# Designing a minibinder against L-threonylcarbamoyladenylate synthase

The target is L-threonylcarbamoyladenylate synthase from Pseudomonadota, an enzyme of tRNA modification. The binding site combines an exposed strand edge with neighbouring helices and loops.

Target sequence: MLERHLPLPWGRLILYPSETQYALGCHPLDRAALRLLDAAKGRSGKPYLMLIPDLAALPRFVKLDARLAAEVAKLTEQHWPGPLTLVLPAQPWLPVELTAGSGTVGVRVSSDPVAASIARAWGGVVSTSANRSGQPPAEQGEEAARQWGELVDLAWIDTPRHAPPSTVAAWRGTGWQVLRQGAVQVQDDADQN

The starting binder has 63 residues, including two strands and a long helix.

Starting sequence: MREPTFLFRFTLPDGKRVTVRFDVTVPDDDGGEDDEELADELLEIAIELYQESEREVEEAERR

This is the structural model for those sequences.
């Protein structure tokens, strides 16, 4: 069970930088905040991404068997911390708002020092792009914080963030499927068949 | 030079919202360990302010 170490009321959002883009997020167990994100971003039936502090945090969020644990360790050895997101089987206690009913959750260990600090403080933090649906990404976090108003209780605003989104790889029981190719190169196991 | 801003909001016992703003000047060429340490320190301050505010609200509600 994740413990709440940062002192935000339920239903409040945070704004922070990552190594890719500014992220709008919340505590991963904050169902009220997750519903706000659902309304603003539109649900696509895909799980949210969360940033975790390190590999040791995975079992809190992810159902790992010995093979998957080994495959995750191998894939992330050279890429975490960094812009690689893994979609992995979710623990059954995670909110449906986080998993979108998919039985999976996205995880990444961020290389951004601010994102890392937040993930460490909470044991994990939800990460989405910091724009409302249908609007371009804000150049700076200050504009995003203003757009969300009083719902953002914690904001870290620094230089603009405009790196490409992370590479996304999903575990398919026997191998990885690349769902989005960013800068981190991941071998799509379907291509090896 | 970079000038990051950290904002933290909390509620006073009378229901008013307070925003604390830190404006910091940091060198461009040192973004790793020093940024993480700064973030940790500012997050600790935010936690302390929130916890004190929550204690004050709880005491007011008990009266």

All structures and binding changes here are computed, and none has been checked by measurement. Each variant is built on the running best and compared with it. Substitutions always refer to the binder.

## The strands and the helix face

Q: Arg17, on the second strand, forms a salt bridge with target Asp153, and helix residue Ile47 rests on target Leu6 and Pro7. What do Arg17Ser and Ile47Val do?

A: The variant is a far poorer predicted binder, with no reliable placement on the target. Losing a charge pair and trimming a nonpolar contact could each contribute.

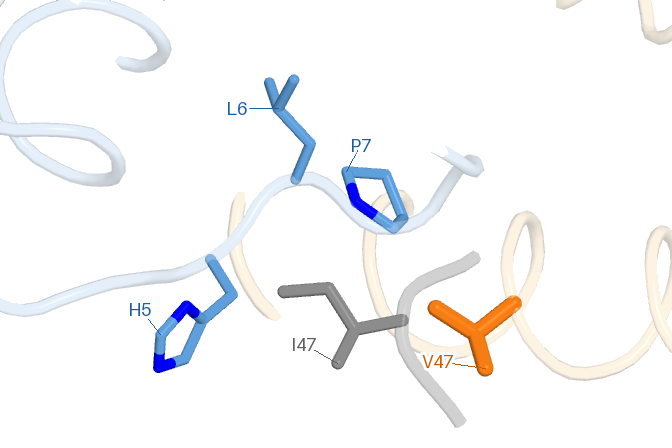
Ile47Val near target His5, Leu6 and Pro7, with the old side chain gray, the new one orange and target residues blue. Only one of the repeated predictions is pictured each time, with dashes for its possible hydrogen bonds; the discussion ignores those that don't recur across predictions.

Q: In the helix, Asp35 touches target Pro113 and lies near the like charge of target Asp158, while Ala46 has no lasting contact. How do Asp35Glu and Ala46Met fare?

A: The pair is predicted to bind far more tightly and becomes the running best. Met46 reaches target Leu154 and Trp156, and Glu35 keeps Pro113 without crowding Asp158. Better nonpolar packing and less repulsion are both plausible causes.

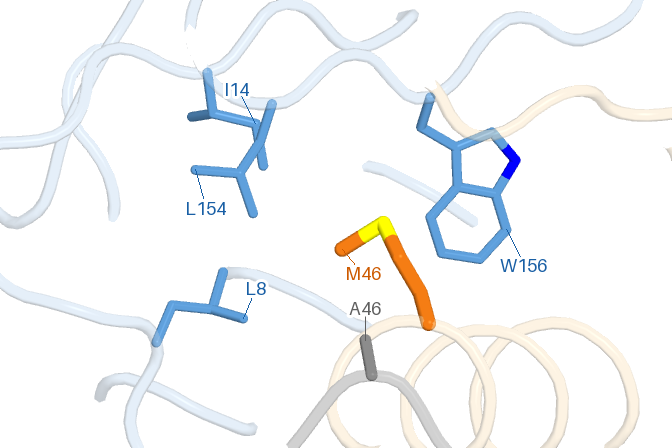
Ala46Met among target Leu8, Ile14, Leu154 and Trp156.

Q: On the strands, Phe8 lies against target Leu154 and Arg21 pairs with target Glu142. What follows from Phe8Arg and Arg21Asp?

A: Binding is predicted to be much weaker, and no dependable complex emerges. Arginine probably suits the nonpolar patch badly, and aspartate may repel Glu142.

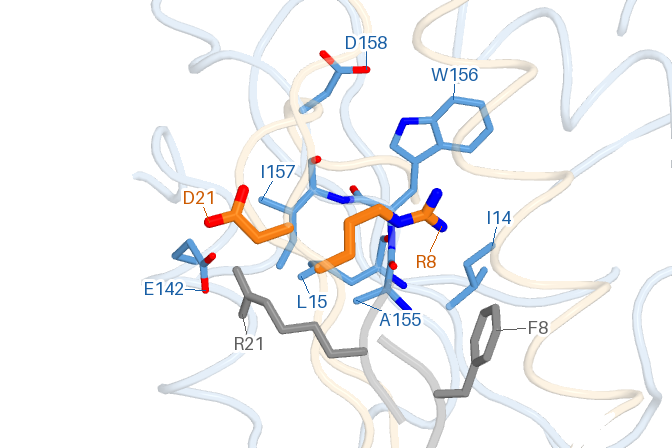
Phe8Arg and Arg21Asp laid onto the earlier pose, near target Glu142, Ala155, Trp156 and Ile157.

Q: Glu35 touches target Pro113, while Glu48, further along the helix, has no regular partner. What about Glu35Val with Glu48Gln?

A: This variant is far less likely to bind, by the model, and its position is uncertain. Valine is a poor helix former, but the contacts do not explain so large a drop.

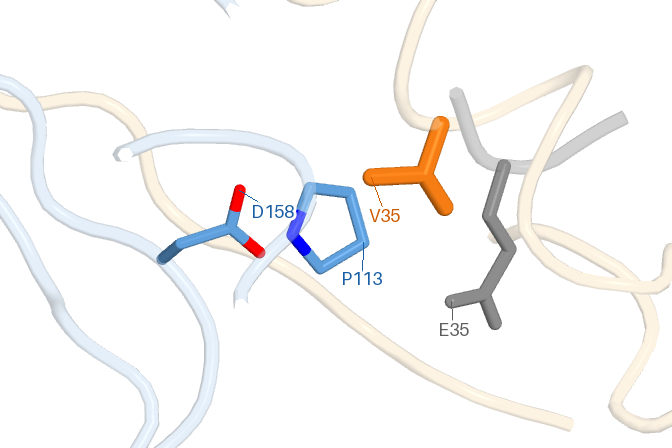
Glu35Val laid onto the earlier pose, beside target Pro113 and Asp158.

Q: Glu3, in the opening loop, grazes target Ile157, and Arg21 bridges to target Glu142. How do Glu3Lys and Arg21Thr compare?

A: They are expected to hurt greatly. Neither new residue holds a contact, and binder Leu7 and Phe8 lose their packing on target Ile157 and Leu154. The strands may sit less snugly, though either substitution could be responsible.

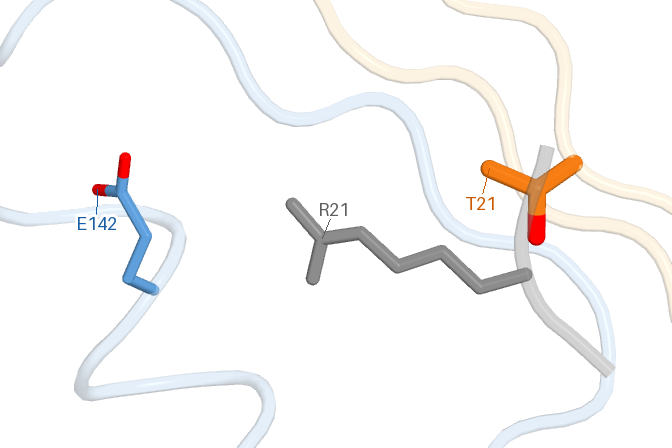
Arg21Thr with target Glu142.

Q: Phe8 covers target Leu154, and Glu48 stays clear of the target. What is the effect of Phe8His and Glu48Lys?

A: The variant scores below the running best in the model. His8 only brushes target Asp153, and Lys48 finds no partner. As with arginine, a polar side chain at position 8 seems a poor match for leucine.

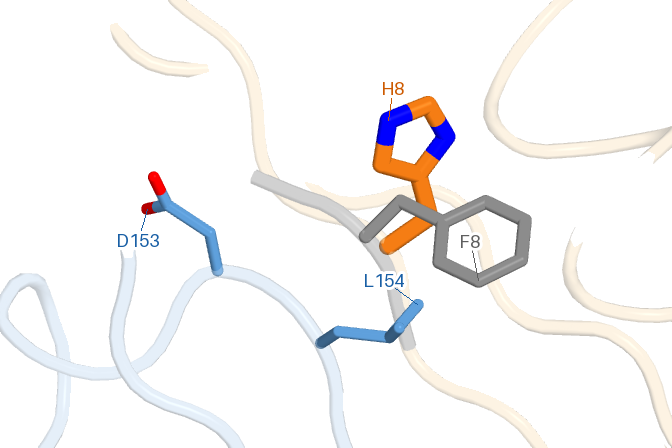
Phe8His beside target Asp153 and Leu154.

Q: Strand residue Phe6 sits on target Trp156, and helix residue Glu44 forms a salt bridge with target Arg4. What happens with Phe6Trp and Glu44Tyr?

A: The result is a much poorer predicted binder. Trp6 touches target Val114, Trp156 and Asp158, and Tyr44 meets target Leu2, but the binder shifts. Its backbone bond to target Ile157 passes from Thr5 to Leu7, suggesting that the added bulk pushes the strand out of register.

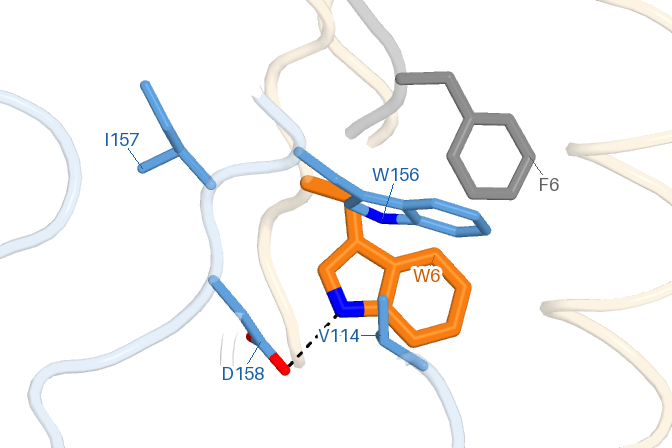
Phe6Trp with target Val114, Trp156, Ile157 and Asp158, the old binder laid onto the new pose.

Q: Leu7 bonds to the backbone of target Ala155 and packs against Ala155 and Ile157. Glu35 and Ala39 touch target Pro113, and Tyr50 touches target Pro9. What do Leu7Ile, Glu35Gln, Ala39Leu and Tyr50Glu do together?

A: They are predicted to weaken binding sharply. Ile7 and Gln35 keep the old contacts, Leu39 reaches target Leu6, Ser117, Ile118 and Trp156, and Glu50 pairs with target Arg12. However, binder Phe8 leaves target Leu154, so the larger Leu39 may be disturbing the fit.

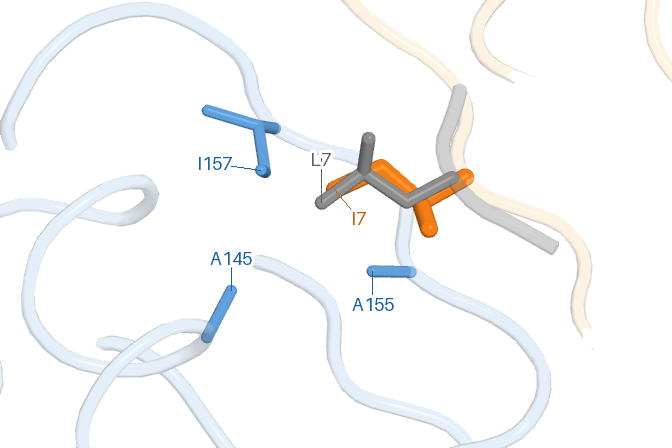
Leu7Ile with target Ala145, Ala155 and Ile157.

Q: Arg21 pairs with target Glu142, and Glu35 leans on target Pro113. Where do Arg21His and Glu35Ala leave the design?

A: Predicted binding is about the same, and the running best stays. Ala35 still touches Pro113, while His21 loses the salt bridge. That bridge appears dispensable here, so its loss alone may not explain the earlier results at position 21.

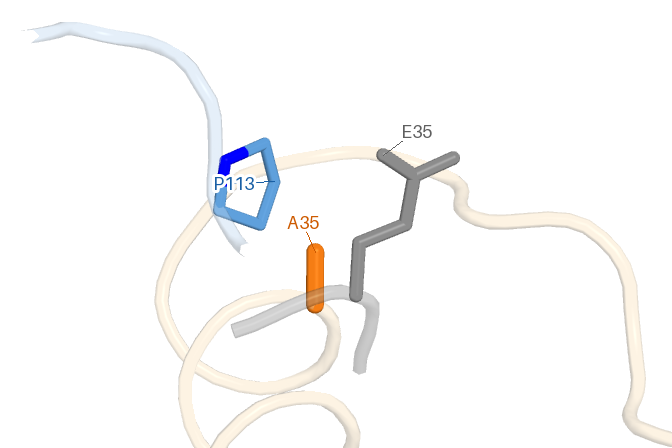
Glu35Ala beside target Pro113.

Q: Pro4 skims target Trp156 to Asp158, Arg17 engages target Glu150 and Asp153, Leu42 rests on target Trp156, and Glu48 is free. What comes of Pro4Leu, Arg17Lys, Leu42Phe and Glu48Asp?

A: The variant scores far below the running best, and the model cannot settle on a binding mode. Lysine offers fewer hydrogen bonds than arginine, and phenylalanine may crowd Trp156, but neither effect is isolated.

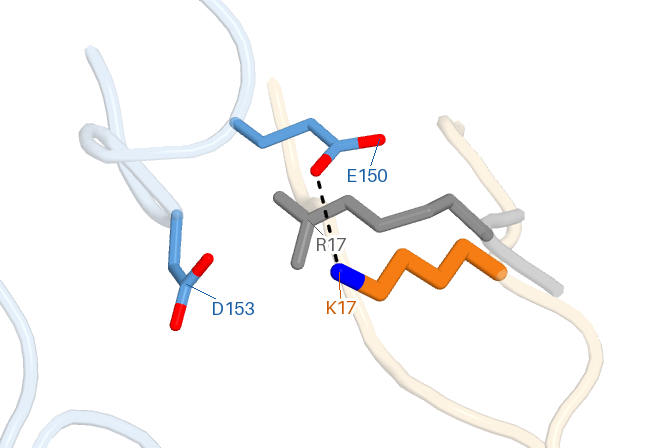
Arg17Lys with target Glu150 and Asp153.

## The start of the helix and the strand edge

Q: Loop residue Val26 makes no lasting contact, and Glu36 lightly touches target Pro113 and Arg120. How do Val26Ile and Glu36Asp fare?

A: The pair is expected to help, and both substitutions are carried forward. Asp36 hydrogen-bonds through its backbone to Arg120, and binder Met1 settles on Pro113, although binder Arg2 loses its bridge to target Asp158. Ile26 stays off the target. The shorter acid may let the helix sit closer.

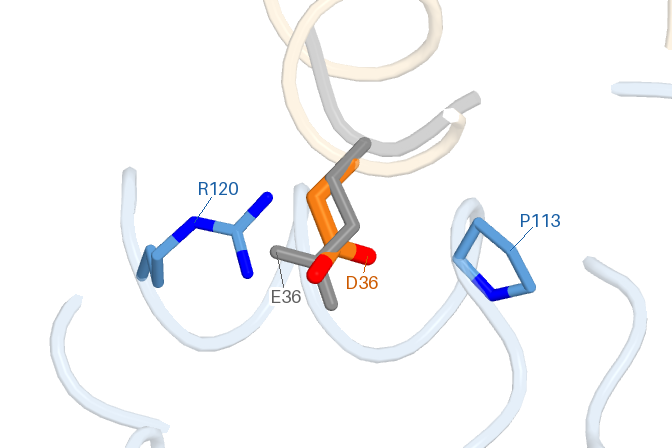
Glu36Asp beside target Pro113 and Arg120.

Q: Leu7 lies along target Ala155 and Ile157, Glu35 touches target Pro113, Asp40 bonds to target Ser117 and Arg120, and Gln51 grazes target Pro7. What about Leu7Asp, Glu35Arg, Asp40Thr and Gln51Tyr?

A: By the model, this variant is much less likely to bind, and it has no trustworthy docked position. Putting a charge against nonpolar strand residues and removing the acid that pairs with Arg120 are both likely costs.

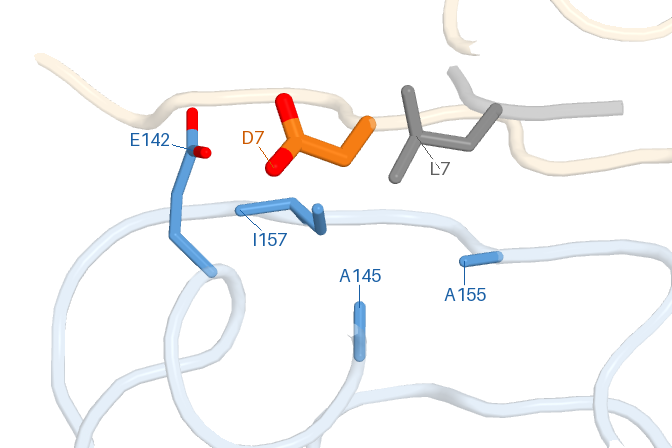
Leu7Asp laid onto the earlier pose, near target Glu142, Ala145, Ala155 and Ile157.

## The two ends of the helix

Q: Asp36 holds target Arg120 through its backbone, and Tyr50 rests on target Pro9. What do Asp36Trp and Tyr50Leu bring?

A: They make a far poorer predicted binder. Trp36 lands on target Ser117 and Trp156, Leu50 loses contact, and the binder moves, taking Met1 and Glu35 off target Pro113. The large ring probably cannot fit the original arrangement.

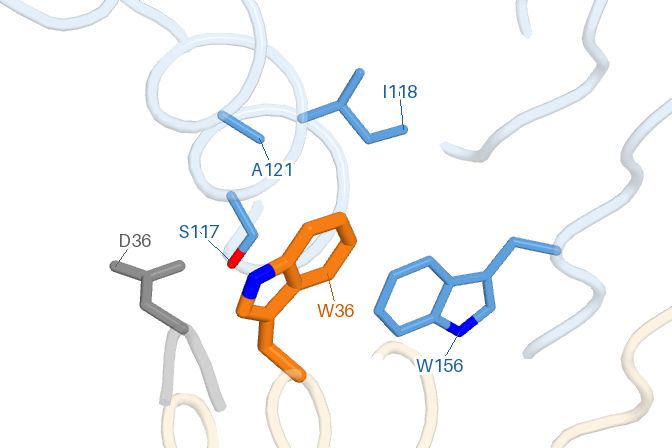
Asp36Trp with target Ser117, Ile118, Ala121 and Trp156, the old binder laid onto the new pose.

Q: Met1 covers target Pro113 and Val114 and makes a backbone hydrogen bond to target Asp158, while Tyr50 meets target Pro9. How do Met1Ala and Tyr50Gly compare?

A: The variant is predicted to bind more weakly. Neither small residue keeps a contact, although binder Arg2 regains its bridge to Asp158. Lost packing is the likely cause, with each position's share unknown.

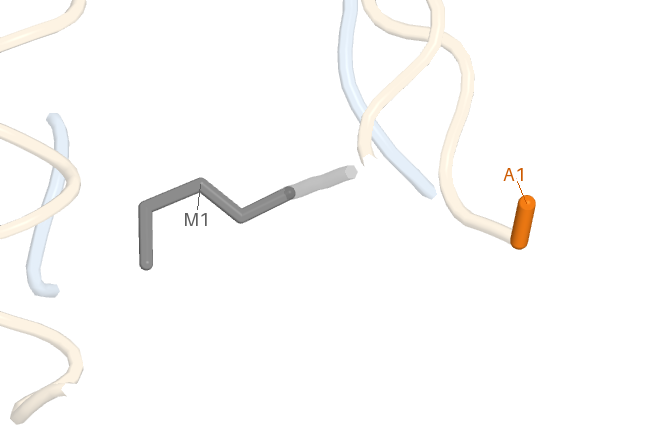
Met1Ala, with the old binder laid onto the new pose and no target residue close enough to draw.

Q: Asp36 and Asp40 both engage target Arg120, and Asp40 also bonds to target Ser117. What is the effect of Asp36Phe and Asp40Leu?

A: They are expected to hurt badly. The binder is displaced, with Phe36 on target Trp156 and Leu40 out of contact. A ring at position 36 again accompanies a shift, suggesting that this spot suits small polar residues.

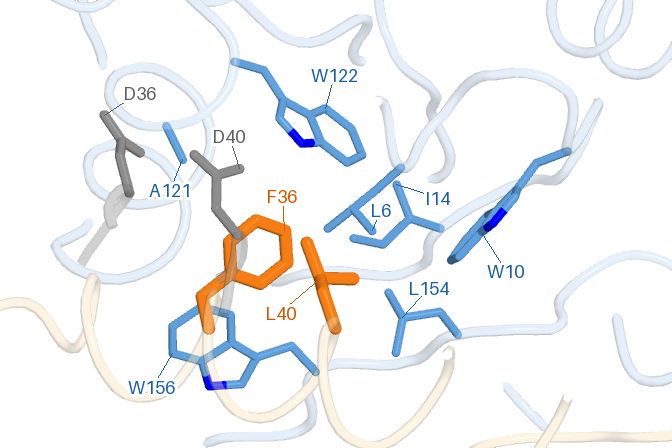
Asp36Phe and Asp40Leu near target Ala121, Trp122, Leu154 and Trp156, the old binder laid onto the new pose.

## The second strand and the helix's outer half

Q: Arg17 contacts target Glu150 and Asp153, and Met46 lies on target Trp156. What follows from Arg17Ser and Met46Val?

A: Predicted binding is far weaker, with no convincing complex. Serine cannot make the salt bridge, and valine is probably too short to replace methionine. Every replacement of Arg17 accompanies a large loss, though always alongside other substitutions.

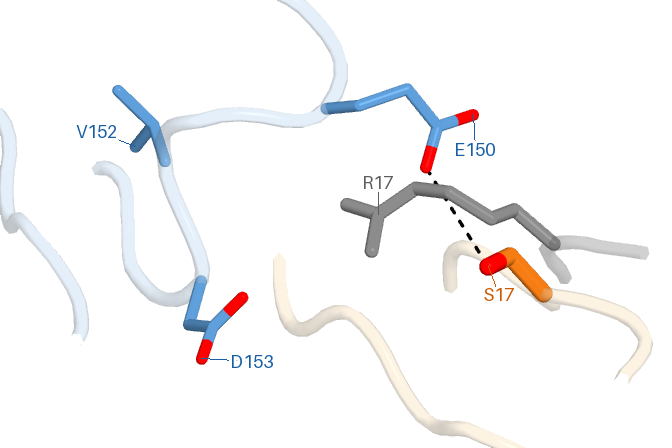
Arg17Ser with target Glu150, Val152 and Asp153.

Q: Loop residue Gly32 and helix residue Glu54 have no steady partners, Tyr50 sits on target Pro9, and Gln51 grazes target Pro7. How do Gly32Ile, Tyr50Gly, Gln51Glu and Glu54Arg fare?

A: The variant is a better predicted binder, and all four substitutions are kept. Ile32 makes no contact and Gly50 only brushes target Trp10, but Glu51 packs against target Pro9 and Trp10. Binder Arg54, Phe8 and Phe10 also meet that tryptophan. Removing the tyrosine may make room for it, yet Tyr50Gly with Met1Ala scores below its parent, so the credit belongs to the combination.

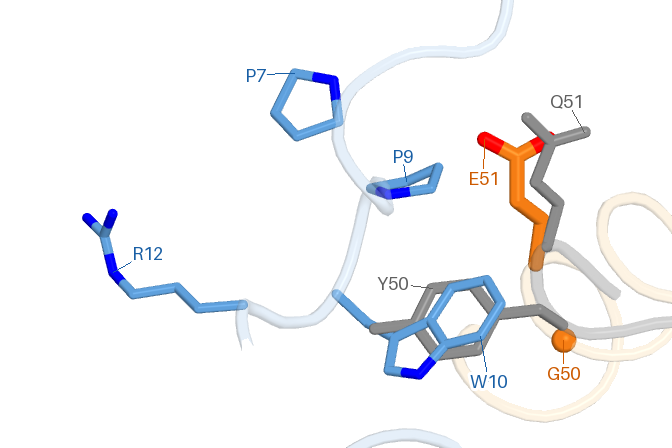
Tyr50Gly and Gln51Glu with target Pro7, Pro9, Trp10 and Arg12.

## The whole interface

This last variant is the best overall, a far better predicted binder than the start, with a confidently modelled interface. It carries Val26Ile, Gly32Ile, Asp35Glu, Glu36Asp, Ala46Met, Tyr50Gly, Gln51Glu and Glu54Arg.

Final sequence: MREPTFLFRFTLPDGKRVTVRFDVTIPDDDGIEDEDELADELLEIMIELGEESRREVEEAERR

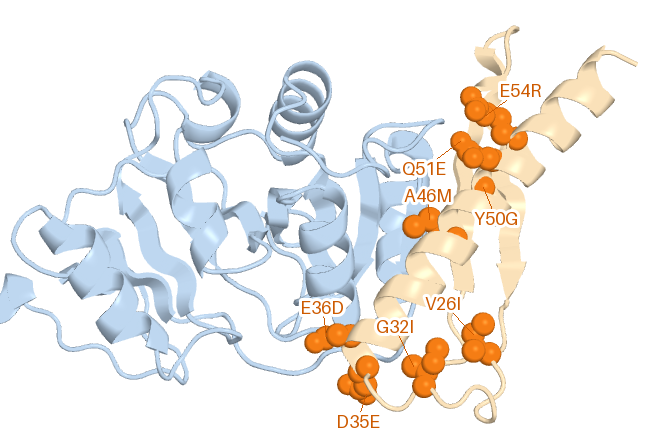
The final complex, with the target pale blue, the binder pale orange and side chains that differ from the start as orange spheres.

The predictions favor a binder strand whose Thr5, Leu7 and Arg9 pair by backbone bonds with target Ile157, Ala155 and Asp153. Beside it, target Leu154 and Trp156 suit nonpolar cover from binder Phe6, Phe8, Leu42, Leu43 and the long, flexible Met46. Binder Met1 packs on target Pro113 and Val114, while Phe8, Phe10, Glu51 and Arg54 gather around target Trp10, with glycine at position 50.

At the rim, the predictions favor binder Arg17 opposite target Asp153, and aspartates at binder positions 36 and 40 near target Arg120. Position 35 can accept glutamate or alanine, and the Arg21 salt bridge appears optional.

The predictions argue against polar or charged residues at binder positions 7 and 8, extra bulk at 6, 36 and 39, and shortening Arg17 or Met46. These warnings are inferences from combined substitutions, but they suggest that new contacts are worth little when they disturb the strand pairing or the seating of the helix.